Designing a minibinder against glutathione S-transferase kappa 1

The target is isoform 4 of glutathione S-transferase kappa 1.

Target sequence: MGPLPRTVELFYDVLSPYSWLGFEILCRYQNIWNINLQLRPSLITGIMKDSGSLSAMRFLTAVNLEHPEMLEKASRELWMRVWSRNEDITEPQSILAAAEKAGMSAEQAQGLLEKIATPKVKNQLKETTEAACRYGAFGLPITVAHVDGQTHMLFGSDRMELLAHLLGEKWMGPIPPAVNARL

Starting binder sequence: NSSDDFEKKLKKAFKKLPKKYDEMIERIYRKIRKAKAKGKSEEKIKQIISEELNKFTEYAIEKMAKLLKQQ

Modelled complex:
Amino acid sequence: MGPLPRTVELFYDVLSPYSWLGFEILCRYQNIWNINLQLRPSLITGIMKDSGSLSAMRFLTAVNLEHPEMLEKASRELWMRVWSRNEDITEPQSILAAAEKAGMSAEQAQGLLEKIATPKVKNQLKETTEAACRYGAFGLPITVAHVDGQTHMLFGSDRMELLAHLLGEKWMGPIPPAVNARL
Amino acid sequence: NSSDDFEKKLKKAFKKLPKKYDEMIERIYRKIRKAKAKGKSEEKIKQIISEELNKFTEYAIEKMAKLLKQQ
Repeated sequence: MGPLPRTVELFYDVLSPYSWLGFEILCRYQNIWNINLQLRPSLITGIMKDSGSLSAMRFLTAVNLEHPEMLEKASRELWMRVWSRNEDITEPQSILAAAEKAGMSAEQAQGLLEKIATPKVKNQLKETTEAACRYGAFGLPITVAHVDGQTHMLFGSDRMELLAHLLGEKWMGPIPPAVNARL
Repeated sequence: NSSDDFEKKLKKAFKKLPKKYDEMIERIYRKIRKAKAKGKSEEKIKQIISEELNKFTEYAIEKMAKLLKQQ
């Protein structure tokens, strides 16, 4: 039996393009490094004041609570809308379109959208954001690695080589060669 | 005053902490490069990273806690 995977948490907001870079790198390595990757939608109020990601991040929080298997695809689609297609993520219909493109049924996406105003979803997003602050966050993304009974916080998307050292894993660049066998 | 005051203090810390973090990162890479040149073990490299990151995280948490207590 091999060693238990180490928990690595990525705290992110879809209005951060650097969060997207870290997300894609960690998603590639989650199948290579002996880690359990936990995606944590977050919102540090005041940093992102000039853009309206609140509803989108609450939606991803609802996805994480009820359909965590869809969180990776839903997050990626919201990043694609903002940064690749310059499309809206603030209006209900835009969030629904993103969710359906990510693979949710219209009924599933609508049900989750109706939950973004509930106390459960609002409080979960707040608690996740406060957890990032307790780890010392002053911006996003952060990656939190739990290794050998110690907790380490890394800020930014370009610290993955340092993360590999902490984990005792091999850094092979942002597109590791082992992934090429899955084309 | 209270919720806006927290957000204001958080923004102030965000302005200064990124530069201090970058300085620590540069120091880490410099120490790693020196350690590799001297043939130090991977365990020493892990120790360099762990110690510097933990010191920064505790500094950032303490700085934030002090800002919140001053109100």

All structures and binding effects described here are computed rather than measured.

In the starting binder, Tyr29 rests on target Leu162, Asn54 hydrogen-bonds to target His152, and Ile61 lies against target Arg134. What consequence do you predict for target engagement from Y29V, N54H and I61E? Weaker engagement is predicted. No reliable bound structure emerges, so the cause is uncertain, though shrinking residue 29 and charging residue 61 may both cost nonpolar contact.

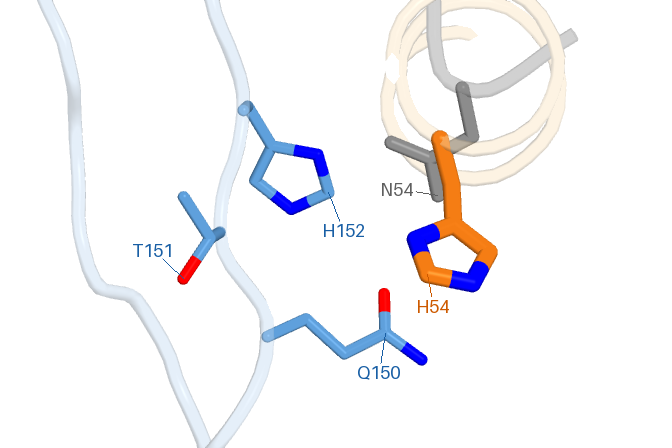
N54H is shown near target Gln150, Thr151 and His152, with the old side chain gray, the new one orange and target residues blue. These views use one predicted model apiece and draw its polar contacts as dashes; the description keeps to bonds found in a majority of the models.

Binder Lys11 has no lasting target contact, while Ile61 meets target Arg134. What's the verdict on K11A with I61L? Favourable: predicted binding improves, and both mutations are carried forward. Ala11 also lacks a steady partner, and Leu61 still meets target Arg134. Leucine may fit the arginine's nonpolar stem better, but the contacts do not explain the gain.

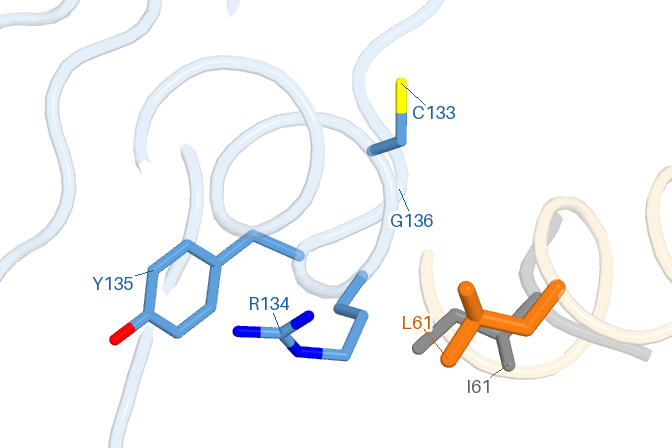
I61L is shown beside target Cys133, Arg134, Tyr135 and Gly136.

Binder Asn54 now only grazes target Gln150, Thr151 and His152, Phe56 rests on target Phe138, and Ala60 brushes target Gly136. Do N54D, F56L and A60G make the binder stick better? No, predicted binding is far worse. The binder cannot be placed with confidence. Losing an aromatic partner for target Phe138 could contribute, as could putting flexible glycine in the second helix.

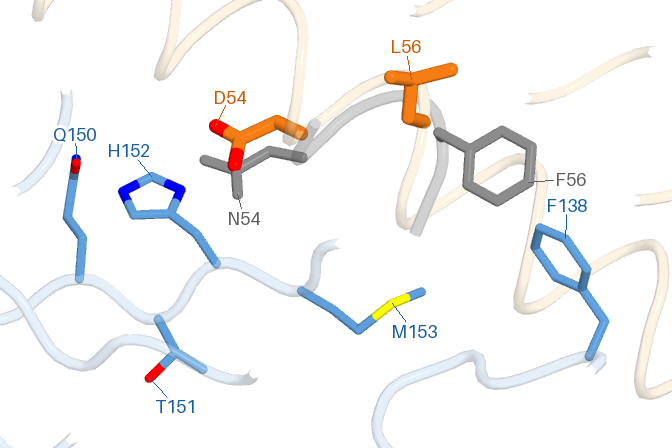
N54D and F56L are shown with target Phe138, Gln150, His152 and Met153.

Binder Ile32 just reaches target Leu162, and Lys46 skims target His165, Leu166 and Gly168. Are I32V and K46R likely to strengthen binding? No, they are predicted to weaken it greatly. Both mutations preserve chemical character, and with no dependable model of the complex, the size of the loss is unexplained.

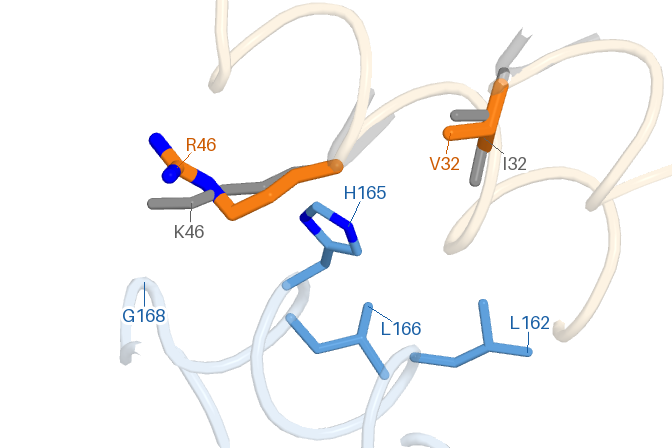
K46R and I32V are shown with target Leu162, His165, Leu166 and Gly168.

Binder Asp22 forms a salt bridge with target Arg159, and Leu53 sits against target Leu154. How do D22Q and L53Y affect the favourability of binding? It is predicted to fall sharply. The new contacts are uncertain, but neutral glutamine cannot keep the charge pairing, and tyrosine may be too bulky or polar for a spot where leucines meet.

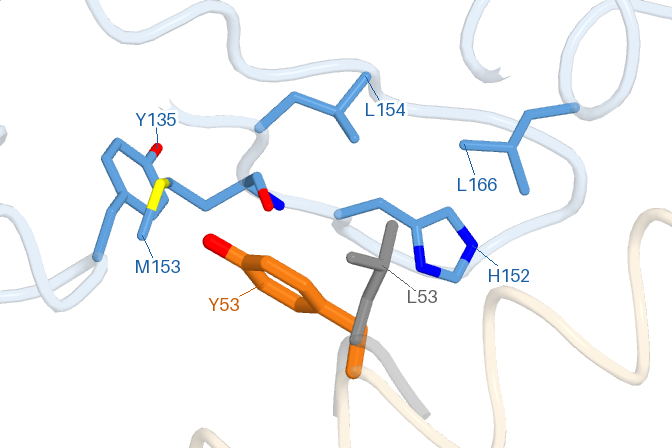
L53Y is laid onto the earlier design's pose, near target Tyr135, His152, Leu154 and Leu166.

Binder Glu7 brushes target Met48, Ile25 lies along target Arg159, and Glu42 hydrogen-bonds to target His165. What should E7H, I25L and E42M do to engagement? Much weaker engagement is expected. No trustworthy arrangement is found. Methionine is a poor substitute for glutamate as a hydrogen-bond acceptor, which may be part of the cost.

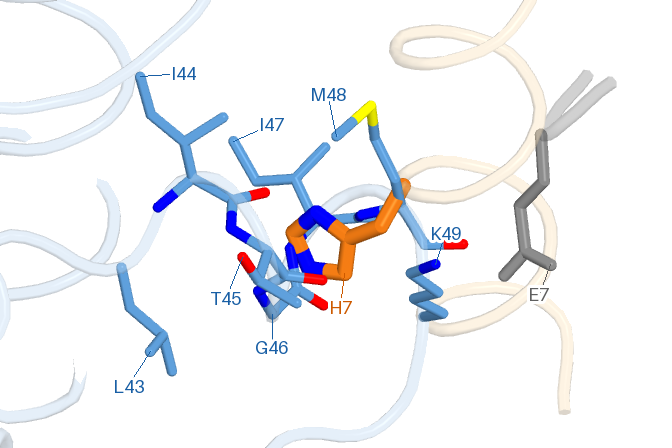
E7H is laid onto the earlier design's pose, near target Ile44, Met48 and Lys49.

Binder Glu7 still grazes target Met48, Leu10 has no steady target partner, and Ser50 hydrogen-bonds to target Gln150. What's the verdict on E7I, L10K and S50Q? Unfavourable, with far weaker predicted binding. The complex cannot be modelled reliably. Glutamine may be too long to reproduce serine's bond, and a charge at position 10 might disturb the binder's own fold.

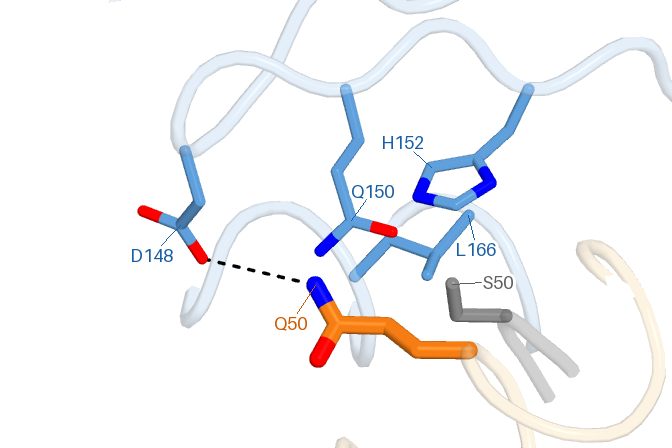
S50Q is shown with target Asp148, Gln150, His152 and Leu166.

In the binder's first helix, Pro18 leans on target Phe138 and Ile28 on target Leu162. Do P18G and I28V make the binder stick better? Yes, predicted binding improves greatly, making this variant the best design so far. Gly18 only skims target Phe138, Val28 keeps its contact with target Leu162, and binder Leu61 now also settles against target Gly136. Removing a rigid proline may let the helices seat better, although neither mutation is tested alone.

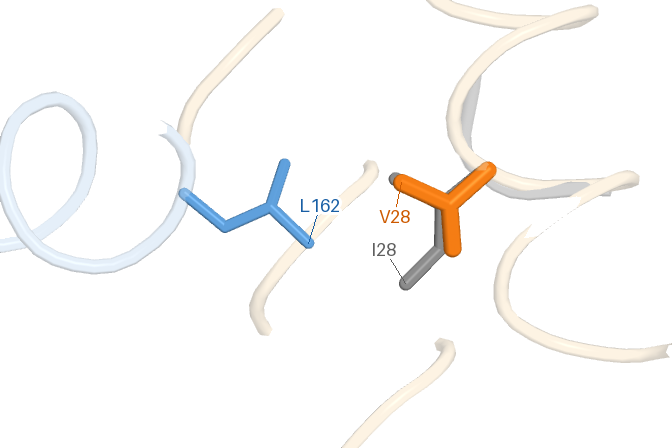
I28V is shown beside target Leu162.

Binder Leu17 rests on target Phe138, Glu42 hydrogen-bonds to target His165, and Leu61 covers target Arg134 and Gly136. Are L17Y, E42S and L61F likely to strengthen binding? No, a large weakening is predicted. The binder's placement becomes uncertain. The rings may crowd sites that suit leucine, and serine may be too short to reach the histidine.

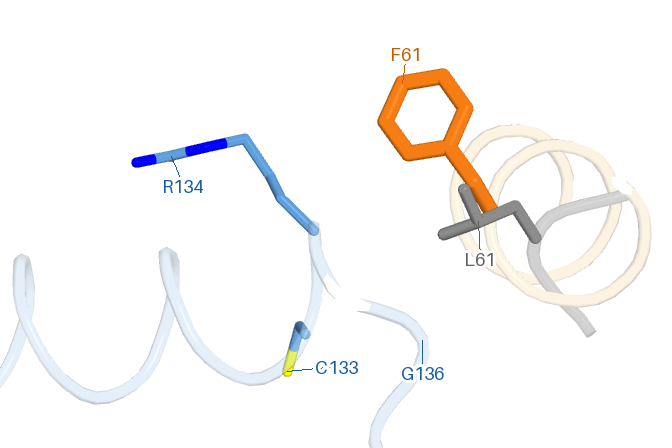
L61F is shown with target Cys133, Arg134 and Gly136.

With those same binder leucines in place and Val28 against target Leu162, how do L17K, V28I and L61K affect the favourability of binding? It is predicted to go down. Lys17 still meets target Phe138 and Ile28 target Leu162, but Lys61 hardly reaches target Arg134, perhaps because like charges repel. Binder Asp22 also loses its salt bridge to target Arg159. New contacts from binder Tyr29, Phe56 and Ala60 to target Arg159, Met153 and Gly136, respectively, apparently do not compensate.

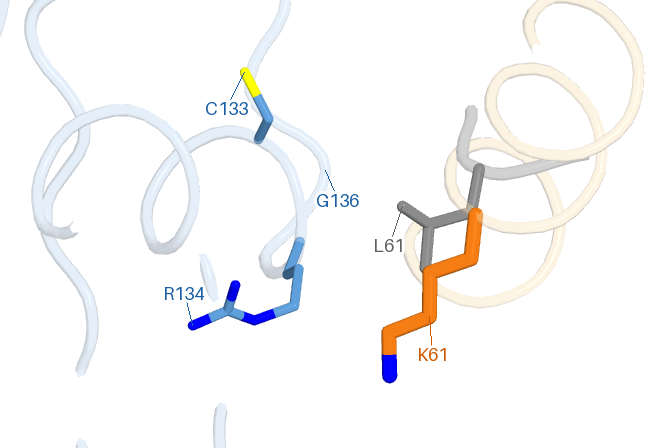
L61K is shown with target Cys133, Arg134 and Gly136.

Binder Glu7 lightly touches target Met48 and Lys49, and Leu53 sits on target Leu154. What do you predict for engagement after E7D and L53M? Much weaker engagement is computed. Asp7 has no steady contact, while Met53 reaches target Leu162 as well as Leu154. The contacts hardly explain so large a loss, though flexible methionine may fit less snugly than leucine.

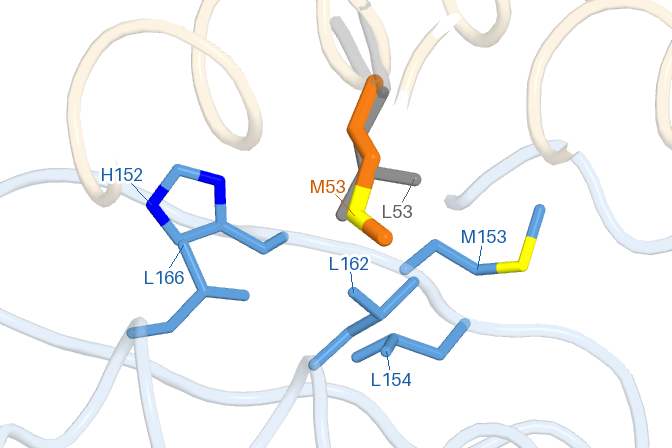
L53M is shown with target His152, Leu154, Leu162 and Leu166.

Near the binder's ends, Asn1, Leu67 and Leu68 make no lasting target contact. What's the verdict on N1S, L67F and L68K? Favourable: predicted binding improves, and all three mutations are kept. The new residues have no steady target partners either, but binder Lys46 gains a salt bridge with target Asp148, so the benefit may be indirect.

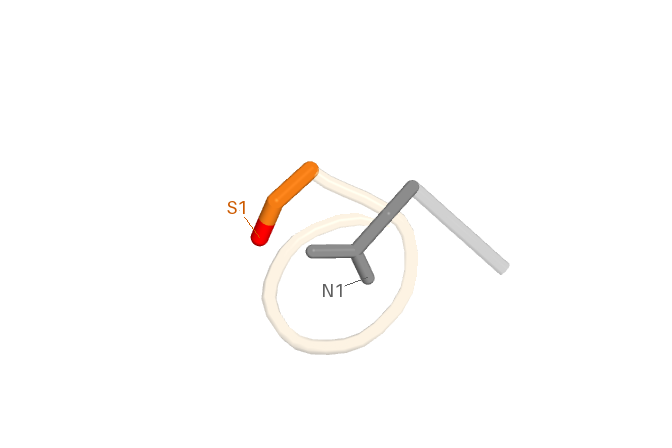
N1S is shown with no target residue close enough to be drawn.

Binder Ser50 hydrogen-bonds to target Gln150, and Leu61 lies against target Arg134 and Gly136. Do S50L and L61D make the binder stick better? No, modelled binding is far worse. Leu50 trades the hydrogen bond for contact with target His152 and Leu166, while Asp61 finds no steady partner despite the nearby arginine. Binder Phe14 loses contact with target Ile44, and Lys46 its bridge to target Asp148. These losses seem to outweigh a new hydrogen bond from binder Tyr29 to the backbone of target Asp158 and a salt bridge from binder Lys36 to target Glu161.

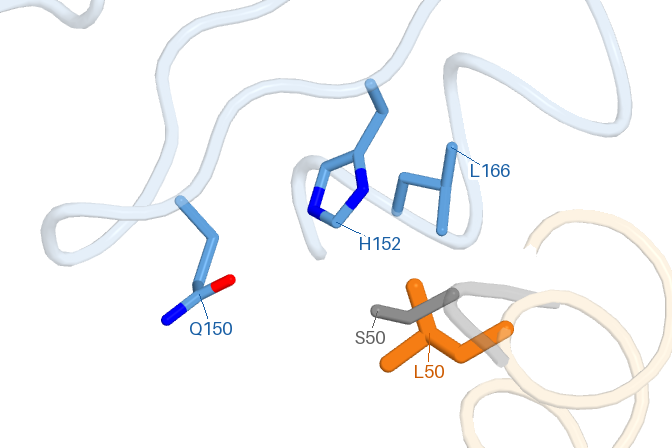
S50L is shown with target Gln150, His152 and Leu166.

Binder Tyr21 nestles against target Phe138 and Phe155 and hydrogen-bonds to the latter's backbone. Binder Tyr29 meets target Leu162, and Ile49 spans target Leu162, His165 and Leu166. Are Y21M, Y29R and I49V likely to strengthen binding? No, they are expected to weaken it severely. No convincing complex emerges. Methionine lacks tyrosine's ring and hydroxyl, and the other mutations may reduce nonpolar cover of the target helix.

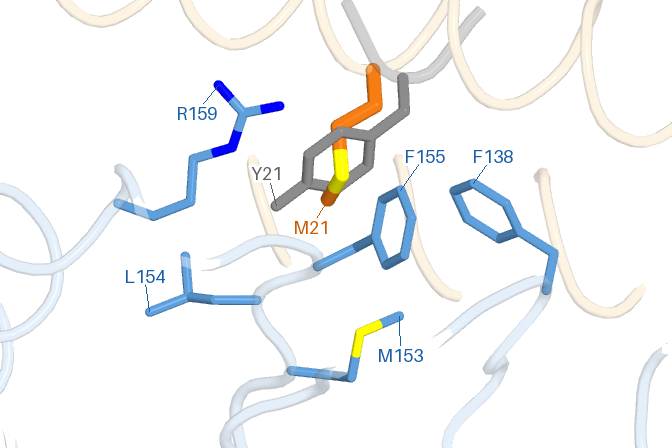
Y21M is shown with target Phe138, Met153, Phe155 and Arg159.

Binder Phe14 contacts target Ile44 and Phe138, and Ile45 rests on target His165. How do F14L and I45H affect the favourability of binding? It drops steeply in the prediction. Leu14 keeps only target Phe138, and His45 merely grazes target His165. Reduced nonpolar contact probably outweighs a new salt bridge between binder Glu7 and target Lys49.

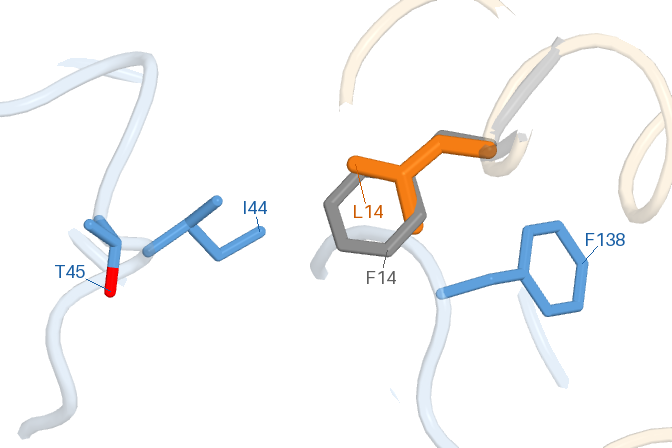
F14L is shown with target Ile44, Thr45 and Phe138.

Binder Asp22 pairs with target Arg159, Thr57 skims target Tyr135, Gly136 and Met153, and Lys69 has no steady contact. What consequence do you predict from D22E, T57V and K69R? Predicted engagement is about the same, and the variant is not carried forward. Glu22 keeps the salt bridge, suggesting that either acid can serve. Val57 settles on target Met153 and binder Glu7 on target Met48 without evident net benefit, while Arg69 remains unengaged.

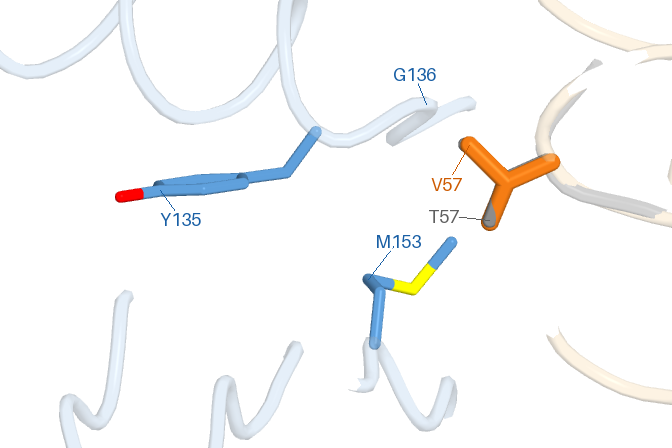
T57V is shown with target Tyr135, Gly136 and Met153.

The best design overall carries N1S, K11A, P18G, I28V, I61L, L67F and L68K. It is predicted to bind far better than the start, through a confidently modelled interface.

Final binder sequence: SSSDDFEKKLAKAFKKLGKKYDEMIERVYRKIRKAKAKGKSEEKIKQIISEELNKFTEYALEKMAKFKKQQ

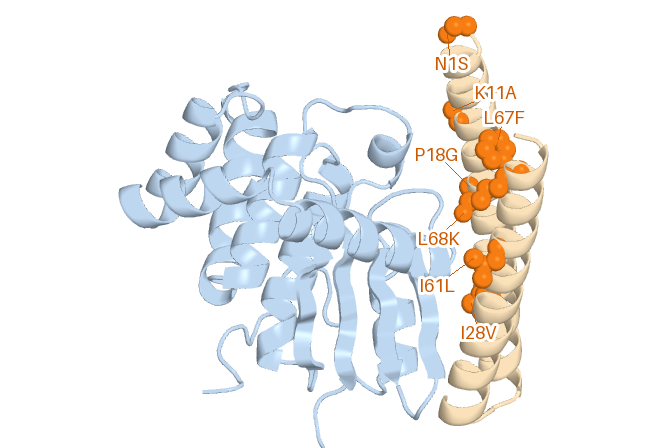
The final complex is shown with the target pale blue, the binder pale orange and side chains that differ from the start as orange spheres.

The predictions favour a binder that covers the target's nonpolar patches with closely fitting side chains, although mutations come in groups and individual preferences remain inferences. Aromatic Phe14, Tyr21 and Phe56 of the binder, with Leu17, surround target Phe138, and the tyrosine also bonds to the backbone of target Phe155. Binder Tyr29 and aliphatic Ile45, Ile49 and Leu53 cover the surface formed by target Leu154, Leu162, His165 and Leu166. Binder Ile25 and Leu61 offer nonpolar contact to target Arg159 and Arg134, respectively.

Around these, the predictions favour matched polar partners: an acid at binder position 22 for target Arg159, Glu42 for target His165, Lys46 for target Asp148 and small Ser50 for target Gln150. They also favour binder Gly18 and Val28 together. They argue against removing the interface's aromatic rings, enlarging Ser50, replacing Leu53, or putting a charge or a ring at position 61.